# Mutations at the interface between a nanobody and a fungal A/B barrel protein

The starting design is a 118-residue nanobody (VHH) that the predictions cannot place reliably on its target, a stress-response A/B barrel domain-containing protein from Tremellomycetes. The target sequence may represent a single domain of that protein. All structures and binding effects described here are computed, and none is an experimental result.

Target sequence: MGKIVHIVLWKLKGPIANHEVAKEAISALYKVPGAEVMKLGPPLLDGRAKGFNWGLYSIFSSAEALQKYAVSEAHVKVVENNVKPNVEDLIAYDFELDE

Starting design: QVQLVESGGGLVQPGGSLRLSCAASGFTFSDYAMTWVRQAPGKGPEWIAVIYDNGKTLRTDSTKGRFTISRDNAKNTLYLQMTSLKPEDTALYYCAKLDKPFGYTDYRGPGTQVTVSS

Co-folded model of the target and the binder:
């Protein structure tokens, strides 16, 4: 089983004035263990982003590692307290790296 | 509204077997990956197994192949077949619906208690 790329794209709630607070709250994901790589950032080209305006790129060593991360208490707490209150929609898109 | 209800737990002697069930409603069951997780007293949650919408499965190495996840999409039911049970398998077992694809878990059931004791 190869490494897993875990991508999440979000539509942040509310007007632009709220988005810096939302991004700060979502940054709590950096404190959740399990990923080999984790990065947050905006789209470079808003016109093609379909309203999604914040993104997560992450890499996990295996599908098992991603599953353990997904169900972990630390991850669940950050999602419930920091992510869900600040997002109105998301796309999650995972794929395996060939190796 | 999403509901998950586990059953099939109970008291069992070491070496015994149990089949846990998770009845699902309020969503299109066949569209989602489903997982089993257990939590022993004083410990964090431990992932056991996942079954994807295409029927593929993964399971944790820690149970040494003694537990098998399966699903019946016609009955909206998830299963965990447990064999060769040991005292360290004592825990609350619950099922969870995963967001597509490996997102975060939105919903879980209240769980069913498994106690392995002489």
């Amino acid at each position: 089983m190869g490494k897993i790329v875990h991508i999440v794209l979000w539509k942040l709630k509310g007007p632009i004035a709220n988005h810096e607070v939302a991004k700060e709250a979502i940054s709590a994901l950096y404190k959740v263990p399990g990923a080999e790589v984790m990065k947050l950032g905006p789209p470079l080209l808003d016109g093609r982003a379909k309203g999604f305006n914040w993104g997560l790129y992450s890499i996990f060593s295996s599908a098992e590692a991603l599953q353990k991360y997904a169900v972990s208490e630390a991850h669940v707490k950050v999602v419930e307290n920091n992510v869900k209150p600040n997002v109105e929609d998301l796309i999650a898109y995972d794929f395996e790296l060939d190796e | 509204q999403v509901q998950l209800v586990e059953s099939g737990g109970g008291l069992v002697q070491p070496g015994g077997s149990l089949r846990l069930s998770c009845a699902a409603s309020g969503f299109t069951f066949s569209d989602y990956a489903m997982t089993w997780v257990r939590q022993a007293p004083g410990k964090g949650p431990e992932w056991i197994a996942v079954i994807y919408d295409n029927g593929k499965t993964l399971r944790t190495d820690s149970t040494k192949g003694r537990f098998t996840i399966s699903r019946d999409n016609a009955k909206n039911t998830l299963y965990l077949q447990m064999t060769s049970l040991k005292p360290e398998d004592t825990a609350l077992y619950y099922c969870a619906k995963l967001d597509k694809p490996f997102g975060y878990t939105d919903y879980r059931g209240p769980g069913t208690q498994v106690t392995v004791s002489s």

Residues are numbered sequentially along each chain, not by an antibody scheme. All mutations are in the binder, within its second and third complementarity-determining regions (CDR2 and CDR3). Each trial starts from the best design so far and is compared with it.

## CDR2 and the C-terminal part of CDR3

In trial 1, phenylalanine in place of Tyr52 is predicted to be deleterious. The mutation removes a hydroxyl group from CDR2 while keeping the aromatic ring. Neither design has a dependable placement on the target, so contacts cannot explain the loss.

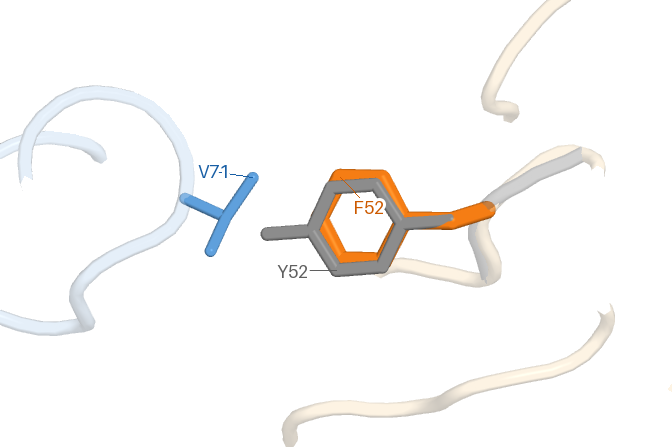
Phenylalanine in place of Tyr52 is shown with target Val71, with the old side chain gray, the new one orange and target residues blue, as in all close-ups. Dashes in these pictures mark polar contacts in a single prediction; the text counts only contacts that most of the models share.

Trial 2 puts leucine in place of Tyr104, in CDR3, and is predicted to be neutral. Exchanging the aromatic ring for a smaller aliphatic group leaves the binding mode unresolved, and the starting design is retained.

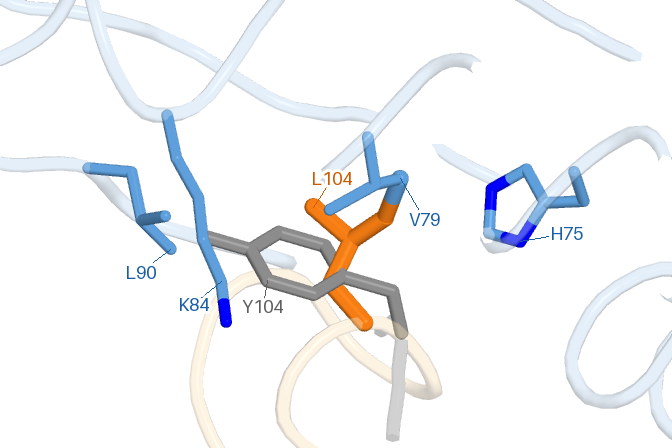
Leucine in place of Tyr104 is shown with target His75, Val79, Lys84 and Leu90.

With glutamine in place of Tyr52 and arginine in place of Gly103, trial 3 ranks worse. CDR2 loses a ring, and CDR3 trades a flexible glycine for a long, positively charged side chain. The complex remains too uncertain to show which change matters.

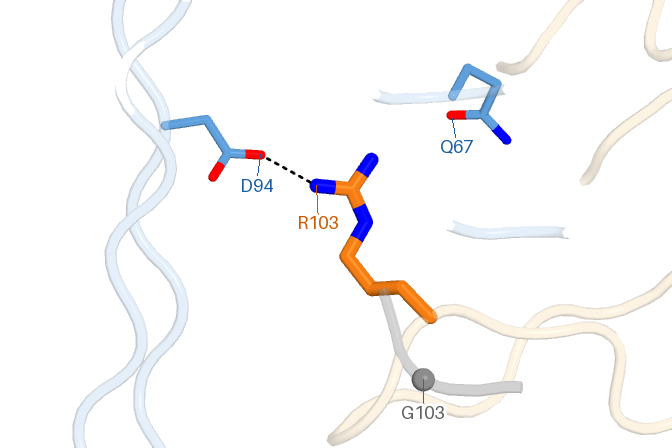
Arginine in place of Gly103 appears with target Gln67 and Asp94.

Alanine in place of Val50, in trial 4, is predicted to be damaging. Shortening this CDR2 side chain could remove useful hydrophobic bulk, although there is no trustworthy interface against which to check that inference.

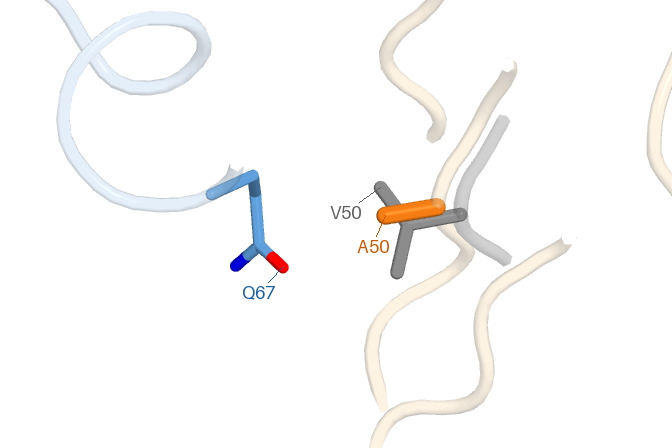
Alanine in place of Val50 is drawn with target Gln67.

Trial 5 combines arginine in place of Tyr104 with glutamate in place of Asp106 and ranks worse. CDR3 acquires a positive charge and a longer acidic side chain. Its position on the target is still undefined, which leaves the cause open.

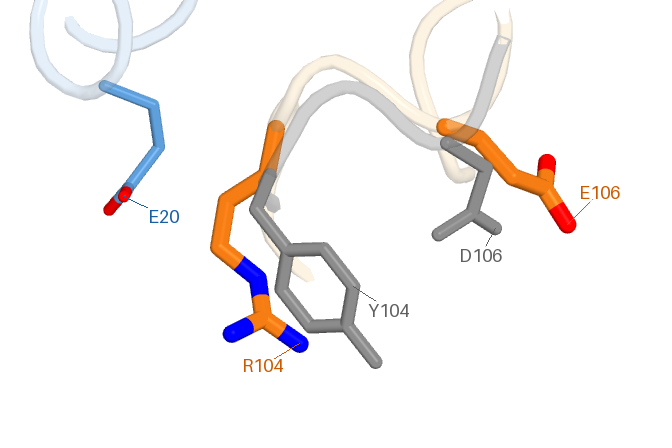
Arginine in place of Tyr104 and glutamate in place of Asp106 are shown with target Glu20.

In trial 6, tryptophan in place of Tyr104 is predicted to be strongly advantageous. Whereas the tyrosine has no reliable placement, Trp104 lies against target Val71, a helical residue, and forms a hydrogen bond to its backbone. The indole offers both a broad nonpolar face and an NH donor, a combination that probably suits this site better than tyrosine or leucine does. This variant becomes the best design so far.

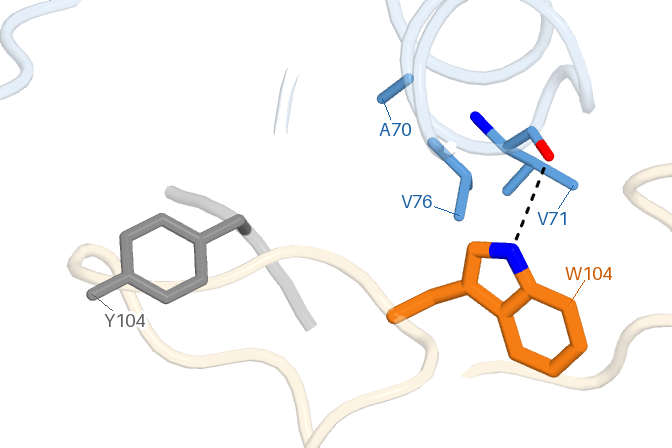
Tryptophan in place of Tyr104 appears with target Ala70, Val71 and Val76.

## Central CDR3 and the target's helices and strands

Trial 7, with tyrosine in place of both Phe102 and Gly103, ranks far worse. Beforehand, Phe102 only grazes target Lys84, and Gly103 has no persistent partner. Afterward, the binder can no longer be placed with confidence. The added bulk or polarity may disturb the loop, but the two mutations cannot be separated here.

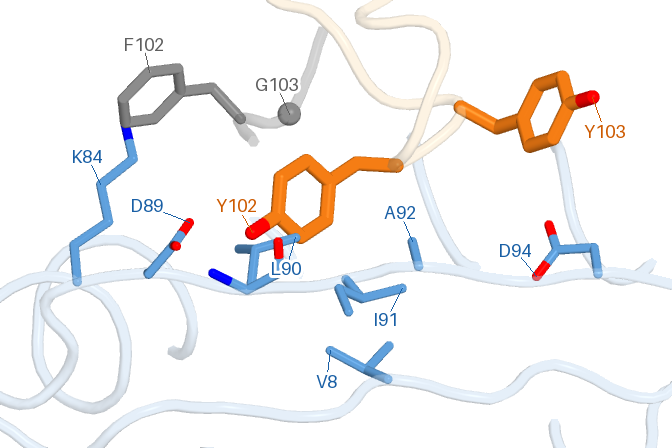
Tyrosines in place of Phe102 and Gly103 are shown with target residues including Lys84, Leu90, Ala92 and Asp94.

Glutamine in place of Lys100 and tyrosine in place of Gly103 are together predicted to be beneficial in trial 8. Lys100 merely brushes target Leu90, whereas Gln100 rests against target Asp94 and hydrogen-bonds to it. Tyr103 meets target His75, Val79 and Lys84, covering helical surface that glycine has no side chain to reach.

Elsewhere, binder Phe102 settles against target Ala70 and Val71, and framework Trp47 gains a hydrogen bond to target Gln67, while binder Thr60 loses one to target Glu64. The broader contact plausibly explains the gain, though neither mutation is tested alone. Both are carried forward with Trp104.

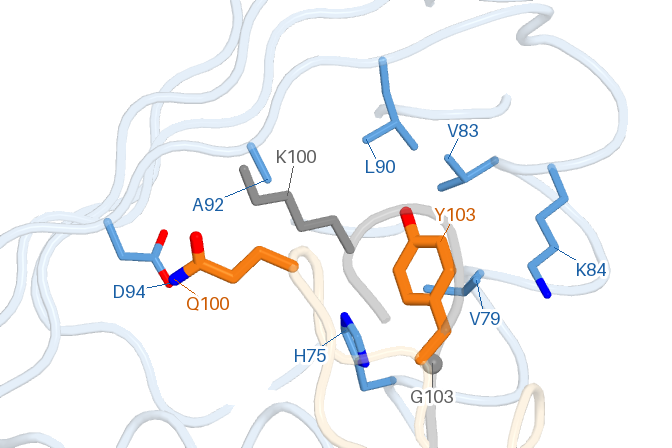
Tyrosine in place of Gly103 and glutamine in place of Lys100 appear with target residues including His75, Val79, Lys84 and Asp94.

Trial 9 introduces tyrosine in place of Phe102 and Trp104, and phenylalanine in place of Tyr103 and Thr105, a set predicted to be severely deleterious. The loop changes partners. Residue 102 leaves target Gln67, Ala70 and Val71 for Val79 and Leu90, while residue 103 moves to target His6, Leu66, Ala70 and Asp94. Phe105 takes over contact with target Val71, but without the backbone hydrogen bond of Trp104. Framework contacts from Pro45 and Trp47 are also lost, suggesting that the placement of rings matters more than their abundance.

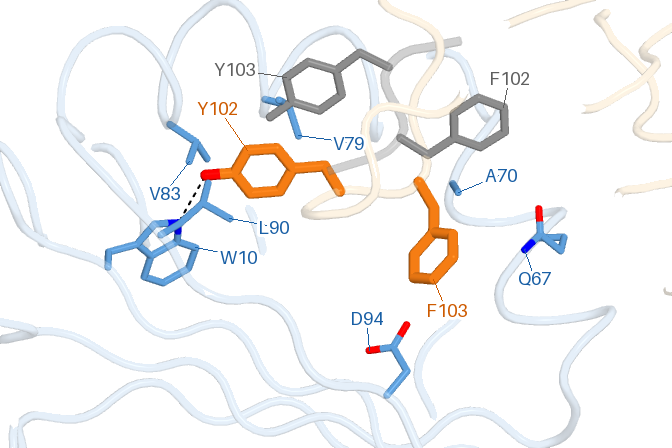
Phenylalanine in place of Tyr103 and tyrosine in place of Phe102 are drawn with target residues including Gln67, Ala70, Val79 and Leu90.

In trial 10, tryptophan in place of Pro101 with tyrosine in place of Phe102 ranks far worse. In the parent, Pro101 sits against target Leu90 and Ala92, and Phe102 against target Gln67, Ala70 and Val71. The variant has no well-defined binding mode. Losing proline's backbone constraint or adding a hydroxyl at a largely nonpolar site could each contribute.

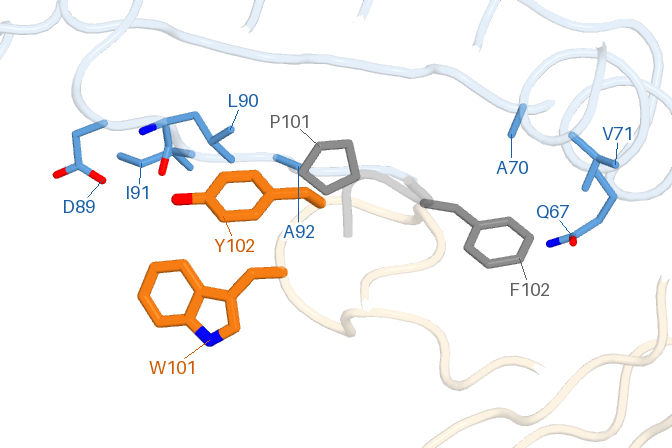
Tyrosine in place of Phe102 and tryptophan in place of Pro101 are shown with target residues including Gln67, Ala70, Leu90 and Ala92.

Valine in place of Trp104 is predicted to be damaging in trial 11. The small side chain only skims target Ala70 and Val71, and the hydrogen bond to the Val71 backbone disappears. Framework Val37 and Pro45 also lose contact with target Val71, and Trp47 loses its bond to target Gln67. This single mutation suggests that the indole helps seat the neighboring framework as well as making its own contacts.

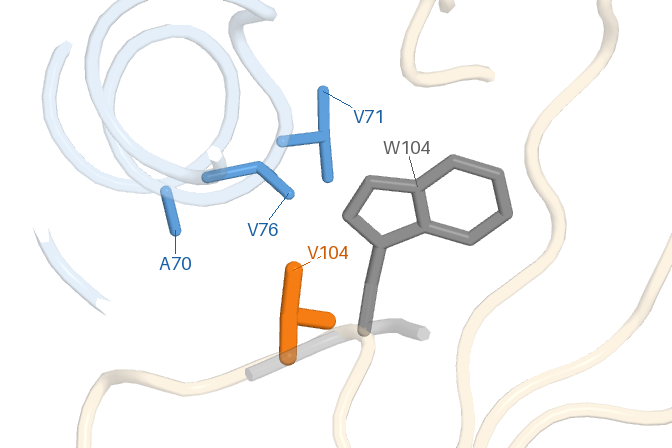
Valine in place of Trp104 appears with target Ala70, Val71 and Val76.

Trial 12 pairs methionine in place of Gln100 with leucine in place of Thr105 and ranks worse. Methionine touches target Ala92 but lacks the amide donor of glutamine, and the hydrogen bond to target Asp94 is lost. Leu105, like the threonine, scarcely reaches target Val76 and Glu80, so its hydrophobicity appears to add little. Binder Phe102 also withdraws from target Ala70 and Val71.

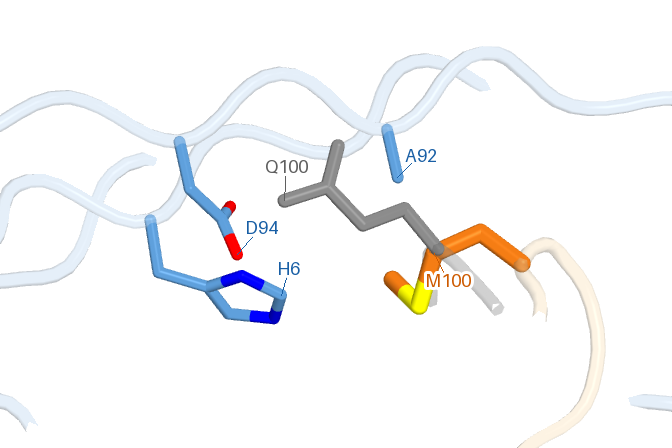
Methionine in place of Gln100 is drawn with target His6, Ala92 and Asp94.

With tyrosine in place of Gln100 and phenylalanine in place of Pro101, trial 13 is predicted to be highly damaging. Both rings gather at target Leu90, giving up the earlier contacts with Asp94 and Ala92. The binder shifts, separating its Trp47, Phe102 and Tyr103 from their respective interactions with target Gln67, Val71 and His75. Accommodating the adjacent rings seems to cost fit across the interface.

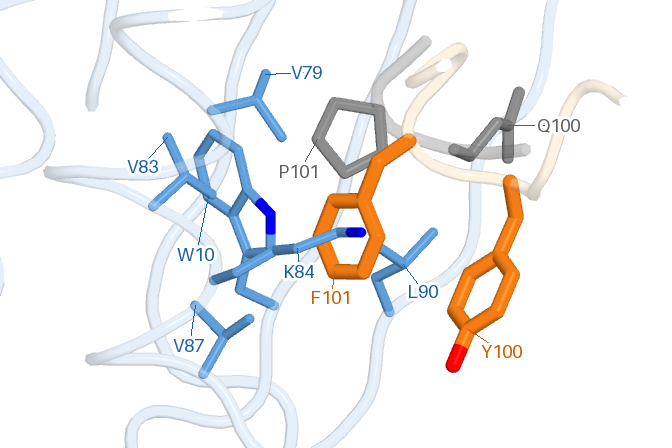
Phenylalanine in place of Pro101 and tyrosine in place of Gln100 are shown with target residues including Val79, Val83, Val87 and Leu90.

Trial 14 has tyrosine in place of Gln100 and Trp104, and phenylalanine in place of Pro101 and Tyr103, and it ranks worse. Tyr100 finds no lasting partner, while Phe101 touches target Leu90. Phe103 relocates to target His6, Leu66 and Ala70, and Tyr104 to target Val76, Val79 and Glu80. Binder Tyr52 replaces Trp47 in bonding to target Gln67, but the new arrangement apparently does not offset the lost hydrogen bonds to target Asp94 and Val71.

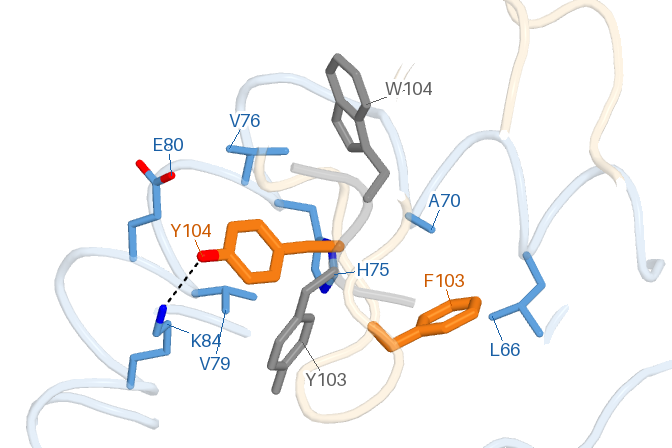
Phenylalanine in place of Tyr103 and tyrosine in place of Trp104 appear with target residues including Leu66, Ala70, Val76, Val79 and Glu80.

## CDR2 and CDR3 along the helical surface

In trial 15, leucine in place of Val50 is predicted to be tolerated, with no clear gain. The longer CDR2 side chain turns a marginal contact with target Gln67 into a close one. However, binder Trp47 loses its hydrogen bond to Gln67 and its contact with target Lys68. These effects may cancel, and Val50 is retained.

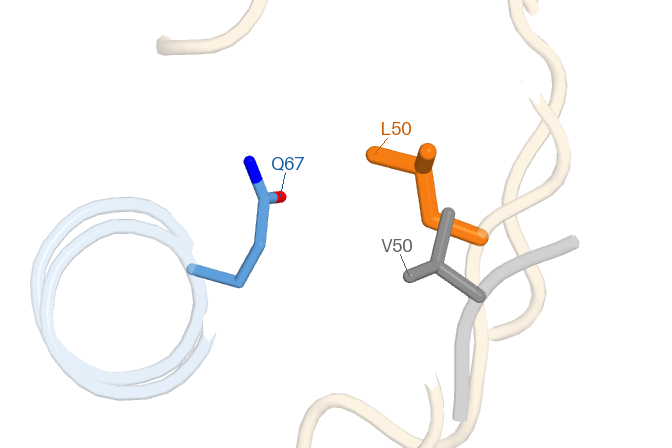
Leucine in place of Val50 is shown with target Gln67.

Trial 16 brings together tyrosine in place of Gln100 and Trp104, tryptophan in place of Pro101 and phenylalanine in place of Tyr103, and is predicted to be deleterious. The binder shifts, and the mutated residues find much the same partners as in trial 14. New hydrogen bonds join binder Tyr104, Tyr52 and Thr60 to target Lys84, Gln67 and Glu64, respectively. They seem insufficient to replace the bonds to target Val71 and Asp94 and the framework contacts lost at Pro45 and Trp47.

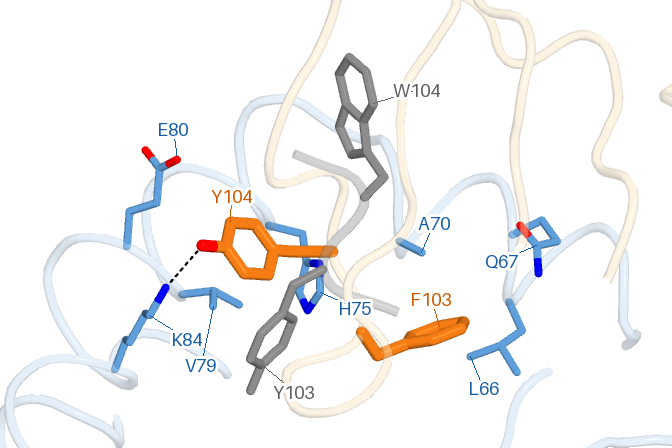
Phenylalanine in place of Tyr103 and tyrosine in place of Trp104 are drawn with target residues including Leu66, Ala70, Val79 and Lys84.

Tryptophan in place of Pro101, serine in place of Phe102, tyrosine in place of Trp104 and phenylalanine in place of Thr105 make trial 17 rank far worse. Both CDR3 rings that lie against target Val71 are replaced, and the binder's placement becomes uncertain. Their loss is a plausible cause, but no individual mutation can be held responsible.

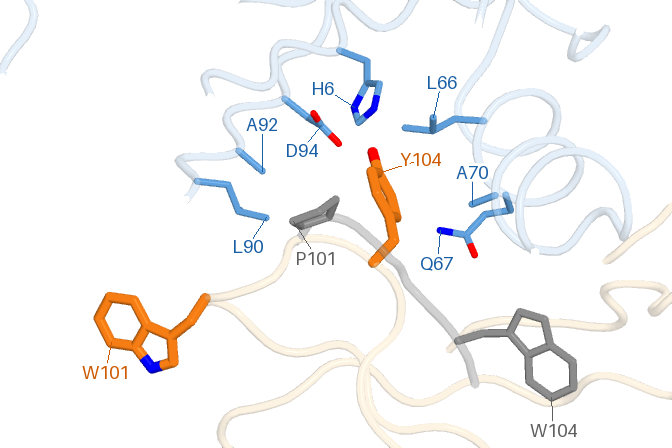
Tyrosine in place of Trp104 and tryptophan in place of Pro101 appear with target residues including Gln67, Ala70, Leu90 and Ala92.

Trial 18 combines isoleucine in place of Leu58, tyrosine in place of Leu98, tryptophan in place of Pro101 and valine in place of Tyr103, and is predicted to be highly beneficial. In CDR2, Ile58 keeps the contact with target Ala63 and exchanges Met1 for Glu64. In CDR3, Leu98 hardly reaches target Gln67, whereas Tyr98 hydrogen-bonds to it and lies along Gln67, Ala70 and Val71. Trp101 extends beyond proline's reach to cover target Val79, Val83, Lys84, Val87 and Leu90, a mostly hydrophobic patch suited to a large ring. Val103 contacts target Val76 and Val79, vacating His75 and Lys84.

Binder Asp99 gains a salt bridge with target Lys84, Gln100 meets target Leu90, and Phe102 reaches target His6 while leaving Val71. The bond from binder Trp47 to target Gln67 is lost. Because Trp101 also occurs in the unfavorable trials 10, 16 and 17, its value probably depends on its neighbors, with the smaller Val103 perhaps making room. No variant isolates that effect, and all four mutations are carried forward.

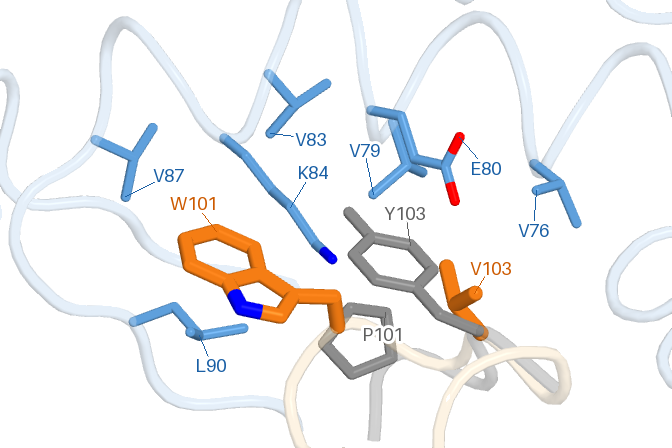
Tryptophan in place of Pro101 and valine in place of Tyr103 are shown with target residues including Val76, Val79, Val83, Lys84, Val87 and Leu90.

In trial 19, glycine in place of Asp99 and Asp106, phenylalanine in place of Trp101 and methionine in place of Phe102 together rank worse. The glycines abolish both salt bridges to target Lys84, although a possible repulsion between binder Asp106 and target Glu80 also disappears. Phe101 reaches the same residues as tryptophan, while Met102 keeps target Leu66 and Ala70 but loses His6 and His75. Lost charge pairing, reduced packing and a more flexible loop may all contribute.

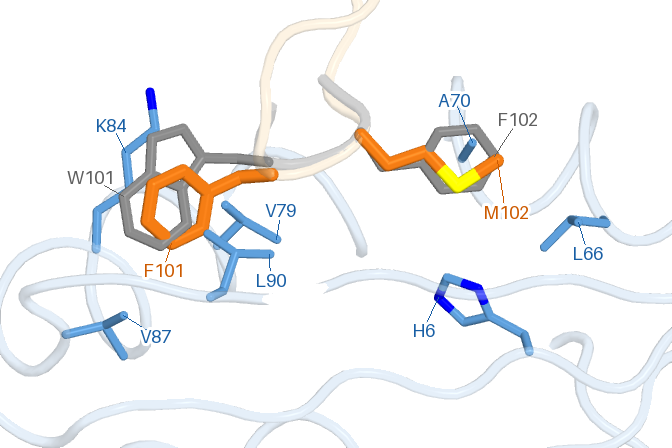
Phenylalanine in place of Trp101 and methionine in place of Phe102 appear with target residues including His6, Leu66, Ala70, Val79 and Leu90.

## The interface as a whole

The best design overall comes from trial 18. It differs from the start at Ile58, Tyr98, Gln100, Trp101, Val103 and Trp104, ranks far better, and has a confidently predicted interface.

Final design: QVQLVESGGGLVQPGGSLRLSCAASGFTFSDYAMTWVRQAPGKGPEWIAVIYDNGKTIRTDSTKGRFTISRDNAKNTLYLQMTSLKPEDTALYYCAKYDQWFVWTDYRGPGTQVTVSS

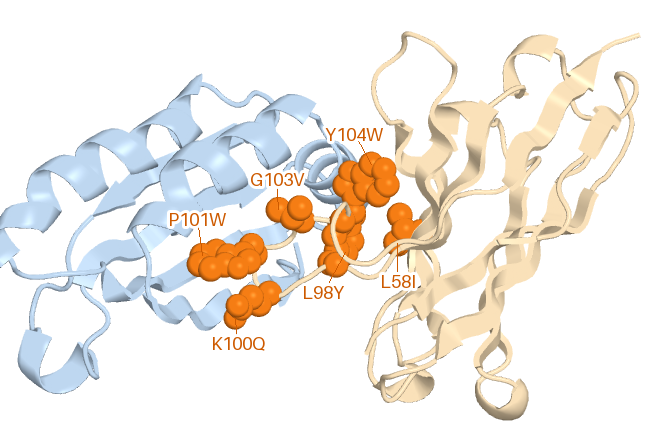
The final complex is shown with the target pale blue, the binder pale orange and the side chains that differ from the start as orange spheres.

The predictions favor a binder that covers two largely nonpolar regions of the target. Around target Ala70 and Val71, the best-supported choice is tryptophan at binder position 104, which combines packing with a backbone hydrogen bond and is backed by single mutations. Tyr98 and framework Val37, Pro45 and Trp47 also surround Val71, while Phe102 lies among target His6, Leu66, Ala70 and His75. On the patch from target Val76 to Leu90, the favored combination is a large aromatic at binder position 101 and a compact hydrophobic residue at 103, although the evidence comes from grouped mutations.

Complementary charges complete the modelled interface, with binder Asp99 and Asp106 pairing with target Lys84, and binder Lys56 with target Glu96. In CDR2, aliphatic Val50 and Ile58 meet the helical stretch from target Ala63 to Gln67.

The predictions disfavor shrinking binder position 104 to valine and, in the starting design, shortening Val50 or replacing Tyr52. Every variant that replaces Phe102 or Gln100 also ranks worse, always alongside other mutations. Above all, they favor a few well-placed rings with room beside them over a CDR3 crowded with aromatics at the expense of its hold on target Val71.